Scientist: An isoleucine sits between a lysine and an aspartate on one helix of the target, facing a helical minibinder. The target is a HEPN domain-containing protein from Bacteroidota.

Target sequence: MKKQNIRYRLKRARETYEDAVFLFERGSLNSSMNRLYYSAFYATIALLLDKNIEVKSHAGVKQKLGEEFVVTGKISKDIAKTFNILFDLRHHGDYDDLFDFEQEIVERLLIPTREYIDKIEEIISE

Starting binder: SMTEERMEELASGGDWLAQIIVSLIRRLRRMIENHADRDTIRRLVRLILRQVKHVDDEQARGFREALRELFEEYGQDDLIEILDRN

Folding the sequences together gives this model.
């Protein structure tokens, strides 16, 4: 049950990431940013579940990632900054009139987001 | 401009976060020039400063200098106050 739940959430994370790439390629940049955040979010949820850490909110996920993995050195600050910027940019995307996300910004997040998901999966596989 | 030259230097070397910050600052300049909504401008300044906390100290100083130069160029005293408080 727990192992299948973790596998499901990792599968969801990778599918969501592929959706973000597709949306980026067709120029749907705000939607792509949304999918990038959720891909990283679903991977982080899988990690927290793997370590029996309960969370009830998006802010709780960010807090537990910092407390349990970044402060302890299990995840580097460089890897964690990917989640932090996606978290912040998602909030600004919710305020629609700030700006439409430019292609350059979304493009620069594609590789770091993939690397974030890969690192999460690596830790879970340890 | 000196601000643009500084930003290009800060973005060089392939640091993806620094490059995103440069893009956000360029958007901020356009919003100031176009007299965009003040609350929107202030929210973007705060977003930029949150990202600056994640770059190394030398880059952070450079971005803060670029922001101050921009705000002084356009007489943005309220944004300078945000910069000094954060």
């Amino acid at each position: 049950m727990k192992k299948q739940n973790i596998r499901y959430r990792l599968k969801r994370a990778r599918e969501t990431y592929e959706d973000a790439v597709f949306l980026f390629e067709r120029g749907s940049l705000n939607s792509s940013m949304n999918r990038l955040y959720y891909s990283a979010f679903y991977a982080t949820i899988a990690l927290l579940l793997d370590k029996n850490i309960e969370v009830k909110s998006h802010a709780g996920v960010k807090q537990k990632l910092g407390e349990e993995f970044v402060v302890t050195g299990k995840i580097s600050k460089d890897i964690a900054k990917t989640f932090n910027i996606l978290f912040d940019l998602r909030h600004h995307g919710d305020y629609d009139d700030l700006f439409d996300f430019e292609q350059e910004i979304v493009e620069r997040l594609l590789i770091p987001t993939r690397e974030y998901i890969d690192k999460i999966e690596e830790i879970i596989s340890e | 401009s000196m601000t643009e030259e500084r930003m290009e230097e800060l973005a060089s070397g392939g640091d993806w976060l620094a490059q995103i910050i440069v893009s956000l600052i360029r958007r901020l300049r356009r919003m100031i020039e176009n007299h965009a909504d003040r609350d929107t401008i202030r929210r973007l300044v705060r977003l930029i400063l949150r990202q600056v906390k994640h770059v190394d100290d030398e880059q952070a100083r450079g971005f803060r200098e670029a922001l101050r130069e921009l705000f002084e160029e356009y007489g943005q005293d309220d944004l300078i106050e945000i910069l000094d408080r954060n």

How should I read the comparisons?

Colleague: Structures and outcomes alike are computed, so every statement about binding is a prediction from a model. Each trial is compared with the parent sequence, the best design so far. That isoleucine is I85, and every residue we mention from 80 upward is the target's; lower numbers are the binder's.

Scientist: The first trial pairs W16Y with L44R. W16, on the binder's second helix, lies across K81, T82, I85, L109 and P112, while L44, on the third, grazes L98. What happens?

Colleague: The variant is predicted to bind much more weakly. Y16 hydrogen-bonds to T82 and R44 reaches F99, but K81 loses contact with positions 16 and 17, and I85 with I20 and Q51. The smaller ring may cover this patch less well, though the new arginine could also be responsible.

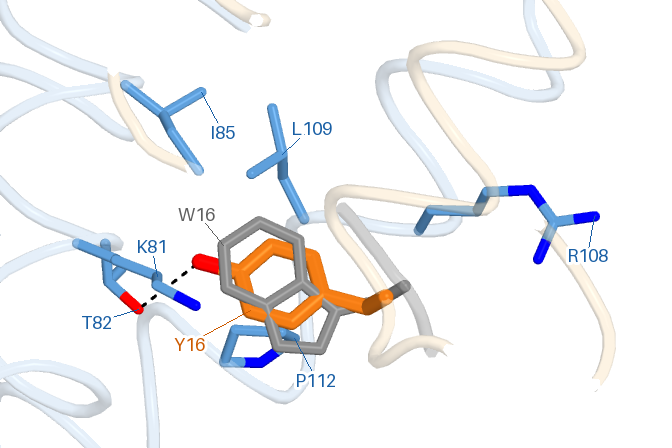
W16Y near target K81, T82, I85, L109 and P112, with the old side chain gray, the new one orange and target residues blue. Dashes in these pictures mark polar contacts in a single prediction; the text counts only contacts that most of the models share.

Scientist: What about R43H with R50Y, both on the third helix? R43 brushes Y95, and R50 forms a salt bridge with D88.

Colleague: Predicted affinity is lower. Both new rings meet H92, and H43 hydrogen-bonds to its backbone. However, D88 loses the salt bridge and its hydrogen bond from Q51, which probably outweighs those gains.

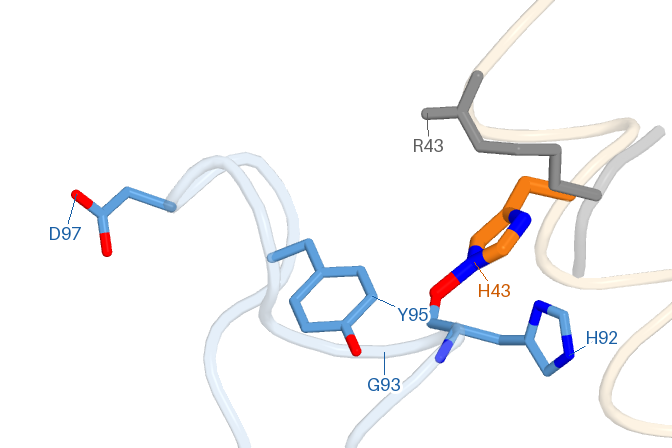
R43H with target H92, G93, Y95 and D97.

Scientist: And L24I with L44F? L24 rests against I105, and L44 is only lightly in touch with L98.

Colleague: That is a far poorer predicted binder, with no reliable docking arrangement. Branching near the backbone at 24 or extra bulk at 44 might disturb the helices, but there are no trustworthy contacts to check.

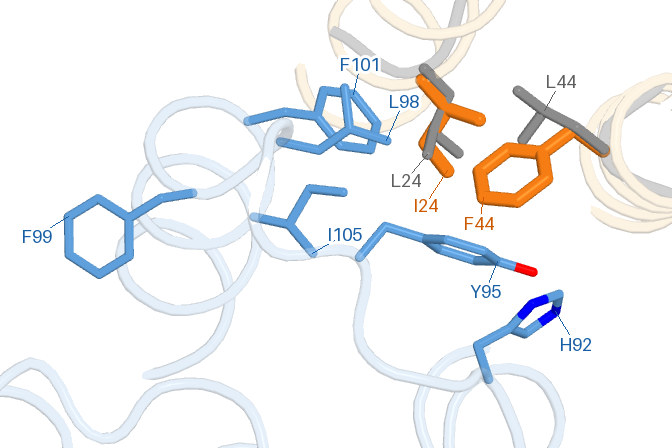
L24I and L44F with target H92, Y95, L98, F99 and I105.

Scientist: Suppose L24S comes with L47D. L24 meets I105, and L47, on the third helix, lies against D88 and L89.

Colleague: The pair is expected to reduce affinity sharply, and the model cannot place the binder with confidence. Both edits remove hydrophobic surface, and an aspartate at 47 would plausibly repel D88.

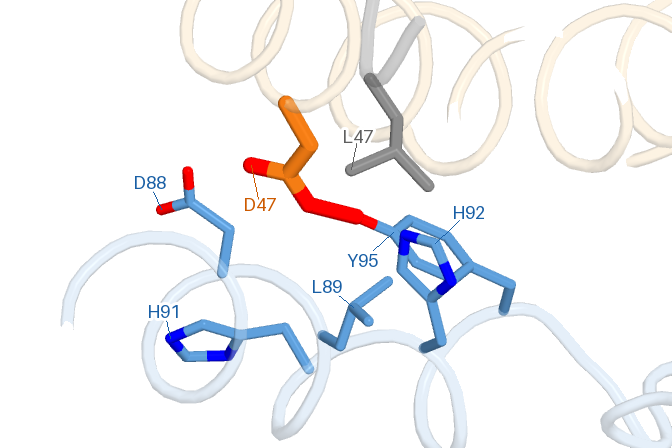
L47D with target D88, L89, H91, H92 and Y95.

Scientist: How do T40S and R43Q fare? T40, on the third helix, contacts L98, and R43 skims Y95.

Colleague: Predicted affinity is about the same, so the starting design remains the parent sequence. S40 hydrogen-bonds to D96, while Q43 only brushes H92 and Y95. This edge of the interface seems to tolerate modest polar edits.

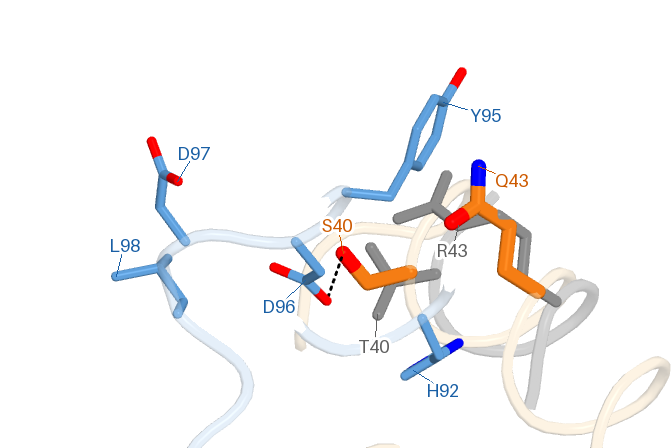
R43Q and T40S with target H92, Y95, D96, D97 and L98.

Scientist: Take S23V, M31Y and Y74H together. S23, on the second helix, hydrogen-bonds to E104 and touches I105. M31 and Y74 have no lasting target contact.

Colleague: This variant is predicted to bind more tightly and becomes the parent sequence. V23 gives up the hydrogen bond but fits against E102, E104 and I105. Y31 just reaches F99, and H74 stays clear of the target. Added nonpolar contact at 23 is a likely reason, although the edits are not separated.

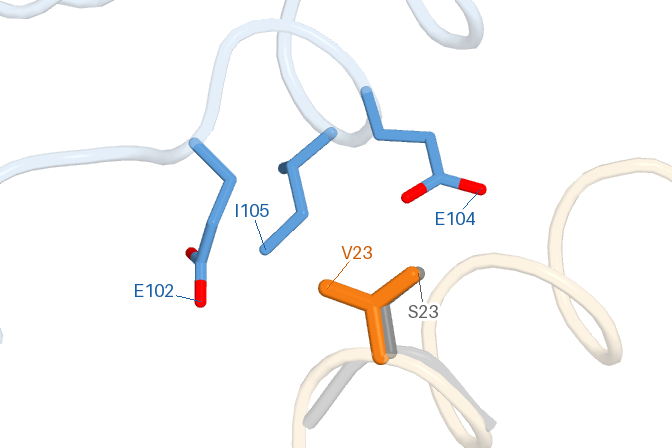
S23V with target E102, E104 and I105.

Scientist: What follows from I20E with Q51T? I20 sits among I85, I105, R108 and L109. Q51, on the third helix, touches I85 and hydrogen-bonds to D88.

Colleague: Predicted affinity is far lower, and no dependable pose emerges. Burying a carboxylate among hydrophobic side chains is usually costly, even near an arginine, and threonine may be too short to reach D88.

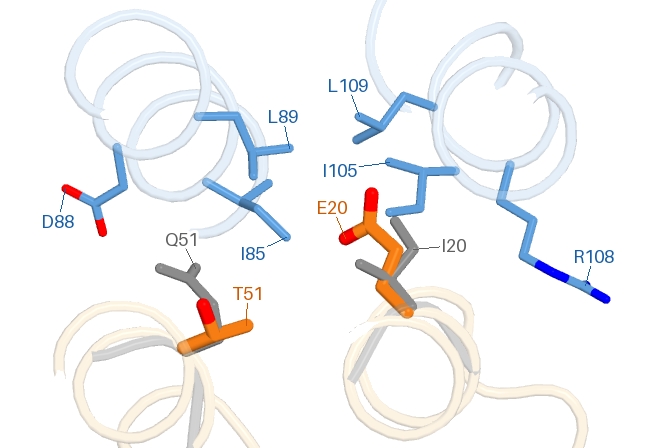
I20E and Q51T, overlaid on the parent sequence's pose, with target I85, D88, L89, I105, R108 and L109.

Scientist: And I25M with A36V? I25 is on the second helix and A36 in the following loop, neither in regular contact with the target.

Colleague: Predicted binding is essentially unchanged, and the edits are not kept. Neither new side chain engages the target, which probably explains it.

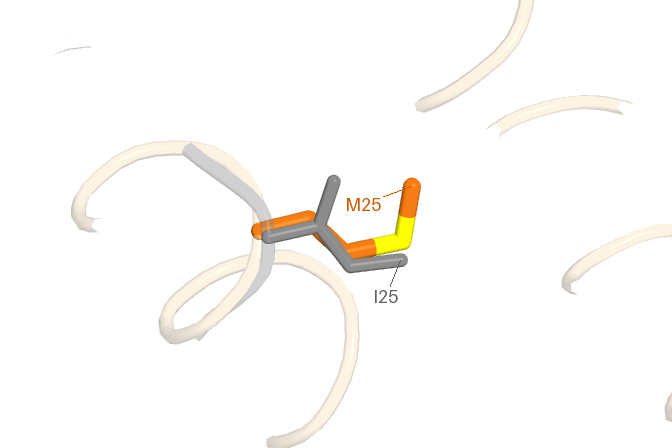
I25M, with no target residue close enough to draw.

Scientist: T40S appears again, now with H54Q. Here T40 grazes D96, and H54, on the third helix, lies against K81 and N84.

Colleague: The result is a better predicted binder, and both edits enter the parent sequence. Q54 keeps those contacts and adds a hydrogen bond to N84, R50 settles against D88, and S40 has no persistent partner. Pairing two amides may be what helps, though S40 could contribute.

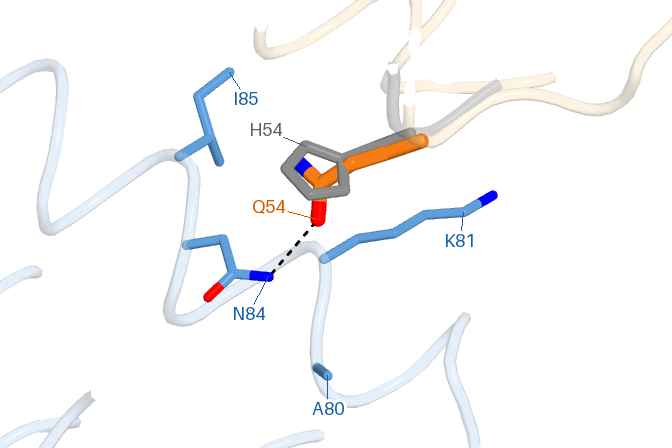
H54Q with target A80, K81, N84 and I85.

Scientist: What about R30Y with L47A? R30, on the second helix, has no stable contact in this parent sequence, while L47 meets D88, L89 and H92.

Colleague: They are expected to reduce affinity greatly. Y30 finds no partner. A47 loses the leucine's contacts and meets Y95, while R50 shifts toward H92 and D94. That suggests the helix slips without the leucine's bulk.

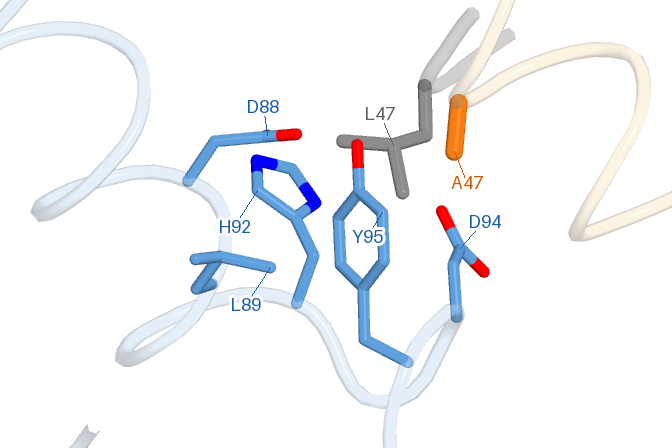
L47A with target D88, L89, H92, D94 and Y95.

Scientist: Now combine V23P, R30Y and Y31I. V23 touches E104 and I105, R30 is free of the target, and Y31 brushes L98.

Colleague: That design is predicted to bind more weakly. P23 keeps the valine's partners, Y30 grazes L98 and I31 rests on it, but I20 loses I105 and Q54 sits less snugly against N84. Proline lacks the backbone NH that a helix uses, so distortion is one possible cause.

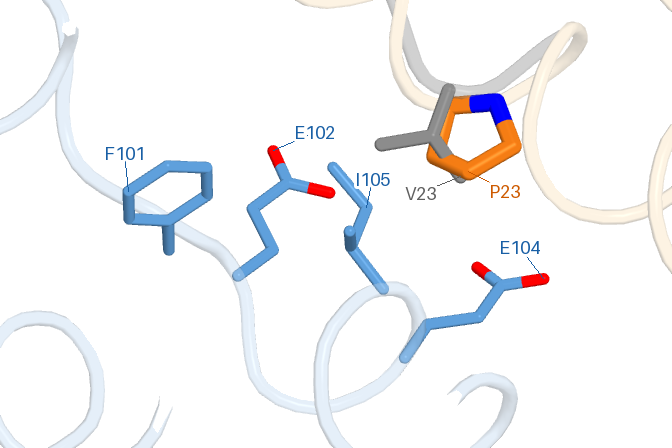
V23P with target F101, E102, E104 and I105.

Scientist: How about W16Q with Q19D? W16 spans K81, T82, I85, L109 and P112, and nearby Q19 hydrogen-bonds to R108.

Colleague: Predicted affinity is much lower. D19 makes a salt bridge with R108, and Q16 hydrogen-bonds to it, but of the tryptophan's partners only P112 remains. Together with the W16Y trial, this suggests that new polar bonds cannot replace the broad ring.

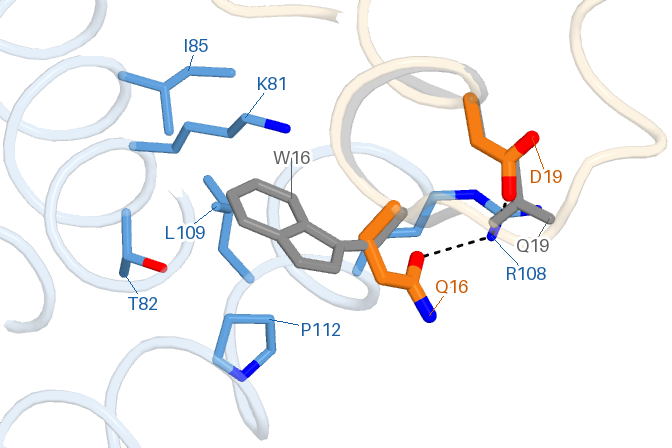
W16Q and Q19D with target K81, T82, I85, R108, L109 and P112.

Scientist: Consider R27E with Q54M. R27, on the second helix, lightly touches L98 and E102. Q54 contacts K81 and hydrogen-bonds to N84.

Colleague: This is a much poorer predicted binder. E27 puts negative charge beside E102. M54 stays against K81 and N84, with a backbone hydrogen bond to K81, but loses the bond to N84. Both the repulsion and that loss may matter.

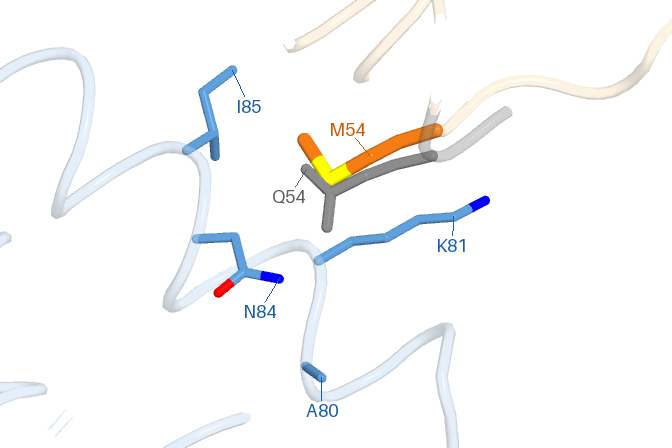
Q54M with target A80, K81, N84 and I85.

Scientist: And L47F with Q54E? L47 lies on D88, L89 and H92, and Q54 on K81 and N84.

Colleague: The variant is predicted to bind more weakly. F47 trades H92 for F99, while E54 still touches K81 and hydrogen-bonds to N84. The ring may fit less well than leucine, but the contacts give no clear explanation.

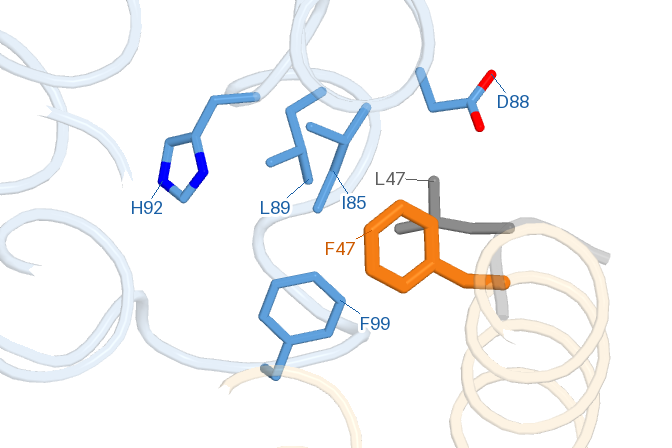
L47F with target I85, D88, L89, H92 and F99.

Scientist: What of R50K with Q54D? R50 rests on D88 and forms a salt bridge with it, and Q54 has its hydrogen bond to N84.

Colleague: Predicted affinity holds roughly level, and the parent sequence stays. K50 only skims D88, while D54 keeps K81 and the N84 bond. The salt bridge may therefore be dispensable, unless aspartate near K81 compensates. That also makes it an incomplete explanation for the R50Y trial.

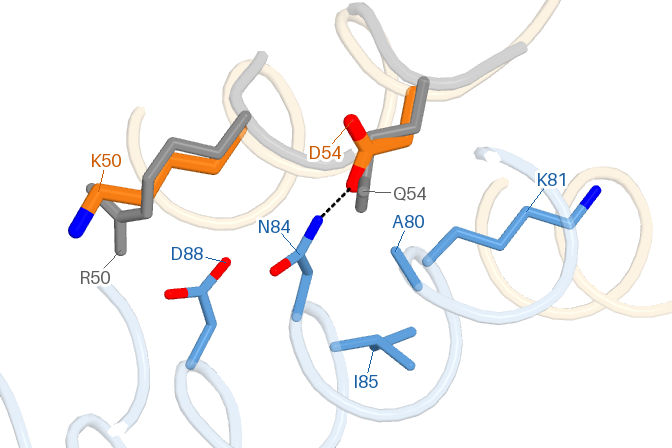
Q54D and R50K with target A80, K81, N84, I85 and D88.

Scientist: Then V23I with R30V? V23 sits against E104 and I105, and R30 has no consistent partner.

Colleague: Little change in affinity is expected, so neither is carried forward. I23 additionally reaches R108, and V30 stays off the target. Position 23 appears to accept either branched side chain.

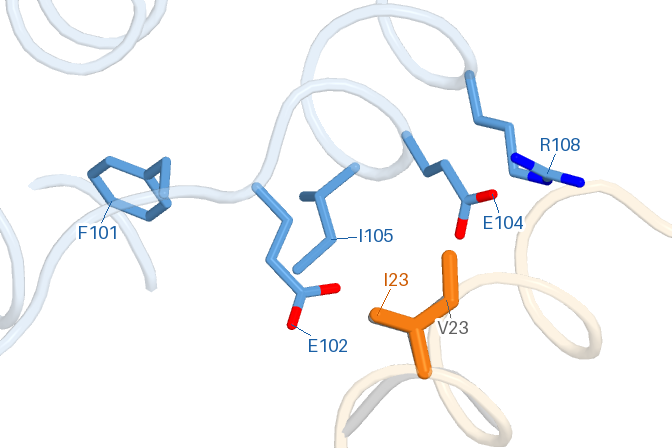
V23I with target F101, E102, E104, I105 and R108.

Scientist: What do L17M and G62S do? L17, next to the tryptophan, touches K81. G62, on the fourth helix, makes no sustained target contact.

Colleague: They are expected to enhance affinity, and both are kept. M17 reaches I85 as well as K81, although R50 lies less closely on D88. Flexible methionine may fill the space better. S62 remains away from the target, but could help by steadying its helix.

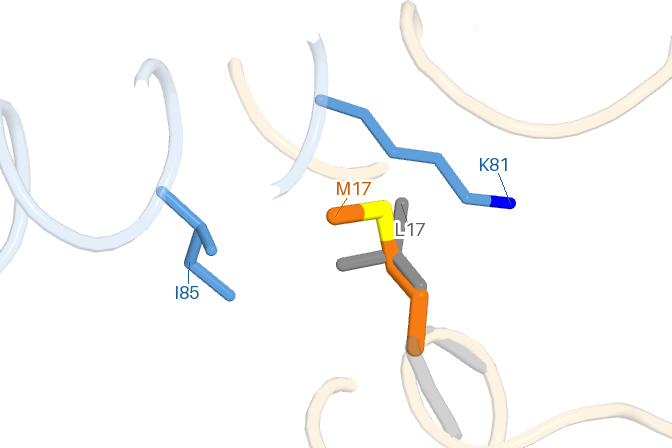
L17M with target K81 and I85.

Scientist: Which design is best overall?

Colleague: That one, carrying L17M, S23V, M31Y, T40S, H54Q, G62S and Y74H. It is predicted to bind far more tightly than the start, with a confidently modelled interface.

Final binder: SMTEERMEELASGGDWMAQIIVVLIRRLRRYIENHADRDSIRRLVRLILRQVKQVDDEQARSFREALRELFEEHGQDDLIEILDRN

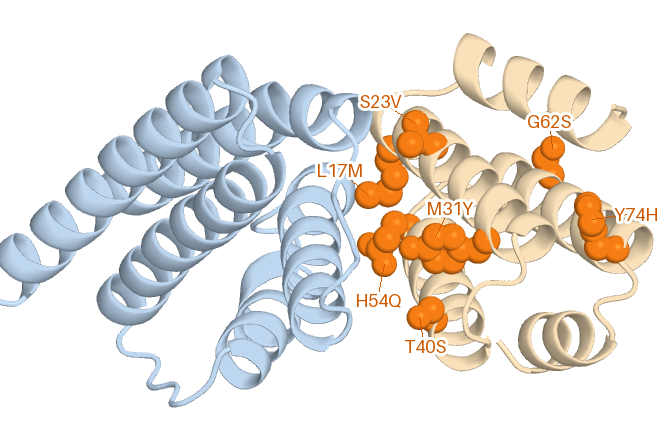
The whole final complex, with the target pale blue, the binder pale orange and side chains that differ from the start as orange spheres.

Scientist: So what does this target want from a binder?

Colleague: The predictions favor hydrophobic coverage of I85, L89, I105 and L109. That means tryptophan at 16, methionine at 17, isoleucine at 20, valine or isoleucine at 23, and leucines at 24 and 47. Around these, they favor Q19 hydrogen-bonding to R108, Q51 to D88, and glutamine or aspartate at 54 to N84. Positive side chains at 27 and 50 suit E102 and D88.

Because the edits come in groups, individual roles remain inferences. Still, the predictions argue against shrinking W16, replacing L24 or L47, putting proline at 23, and placing acids at 20, 27 or 47, among the target's hydrophobic side chains or beside its own negative charges.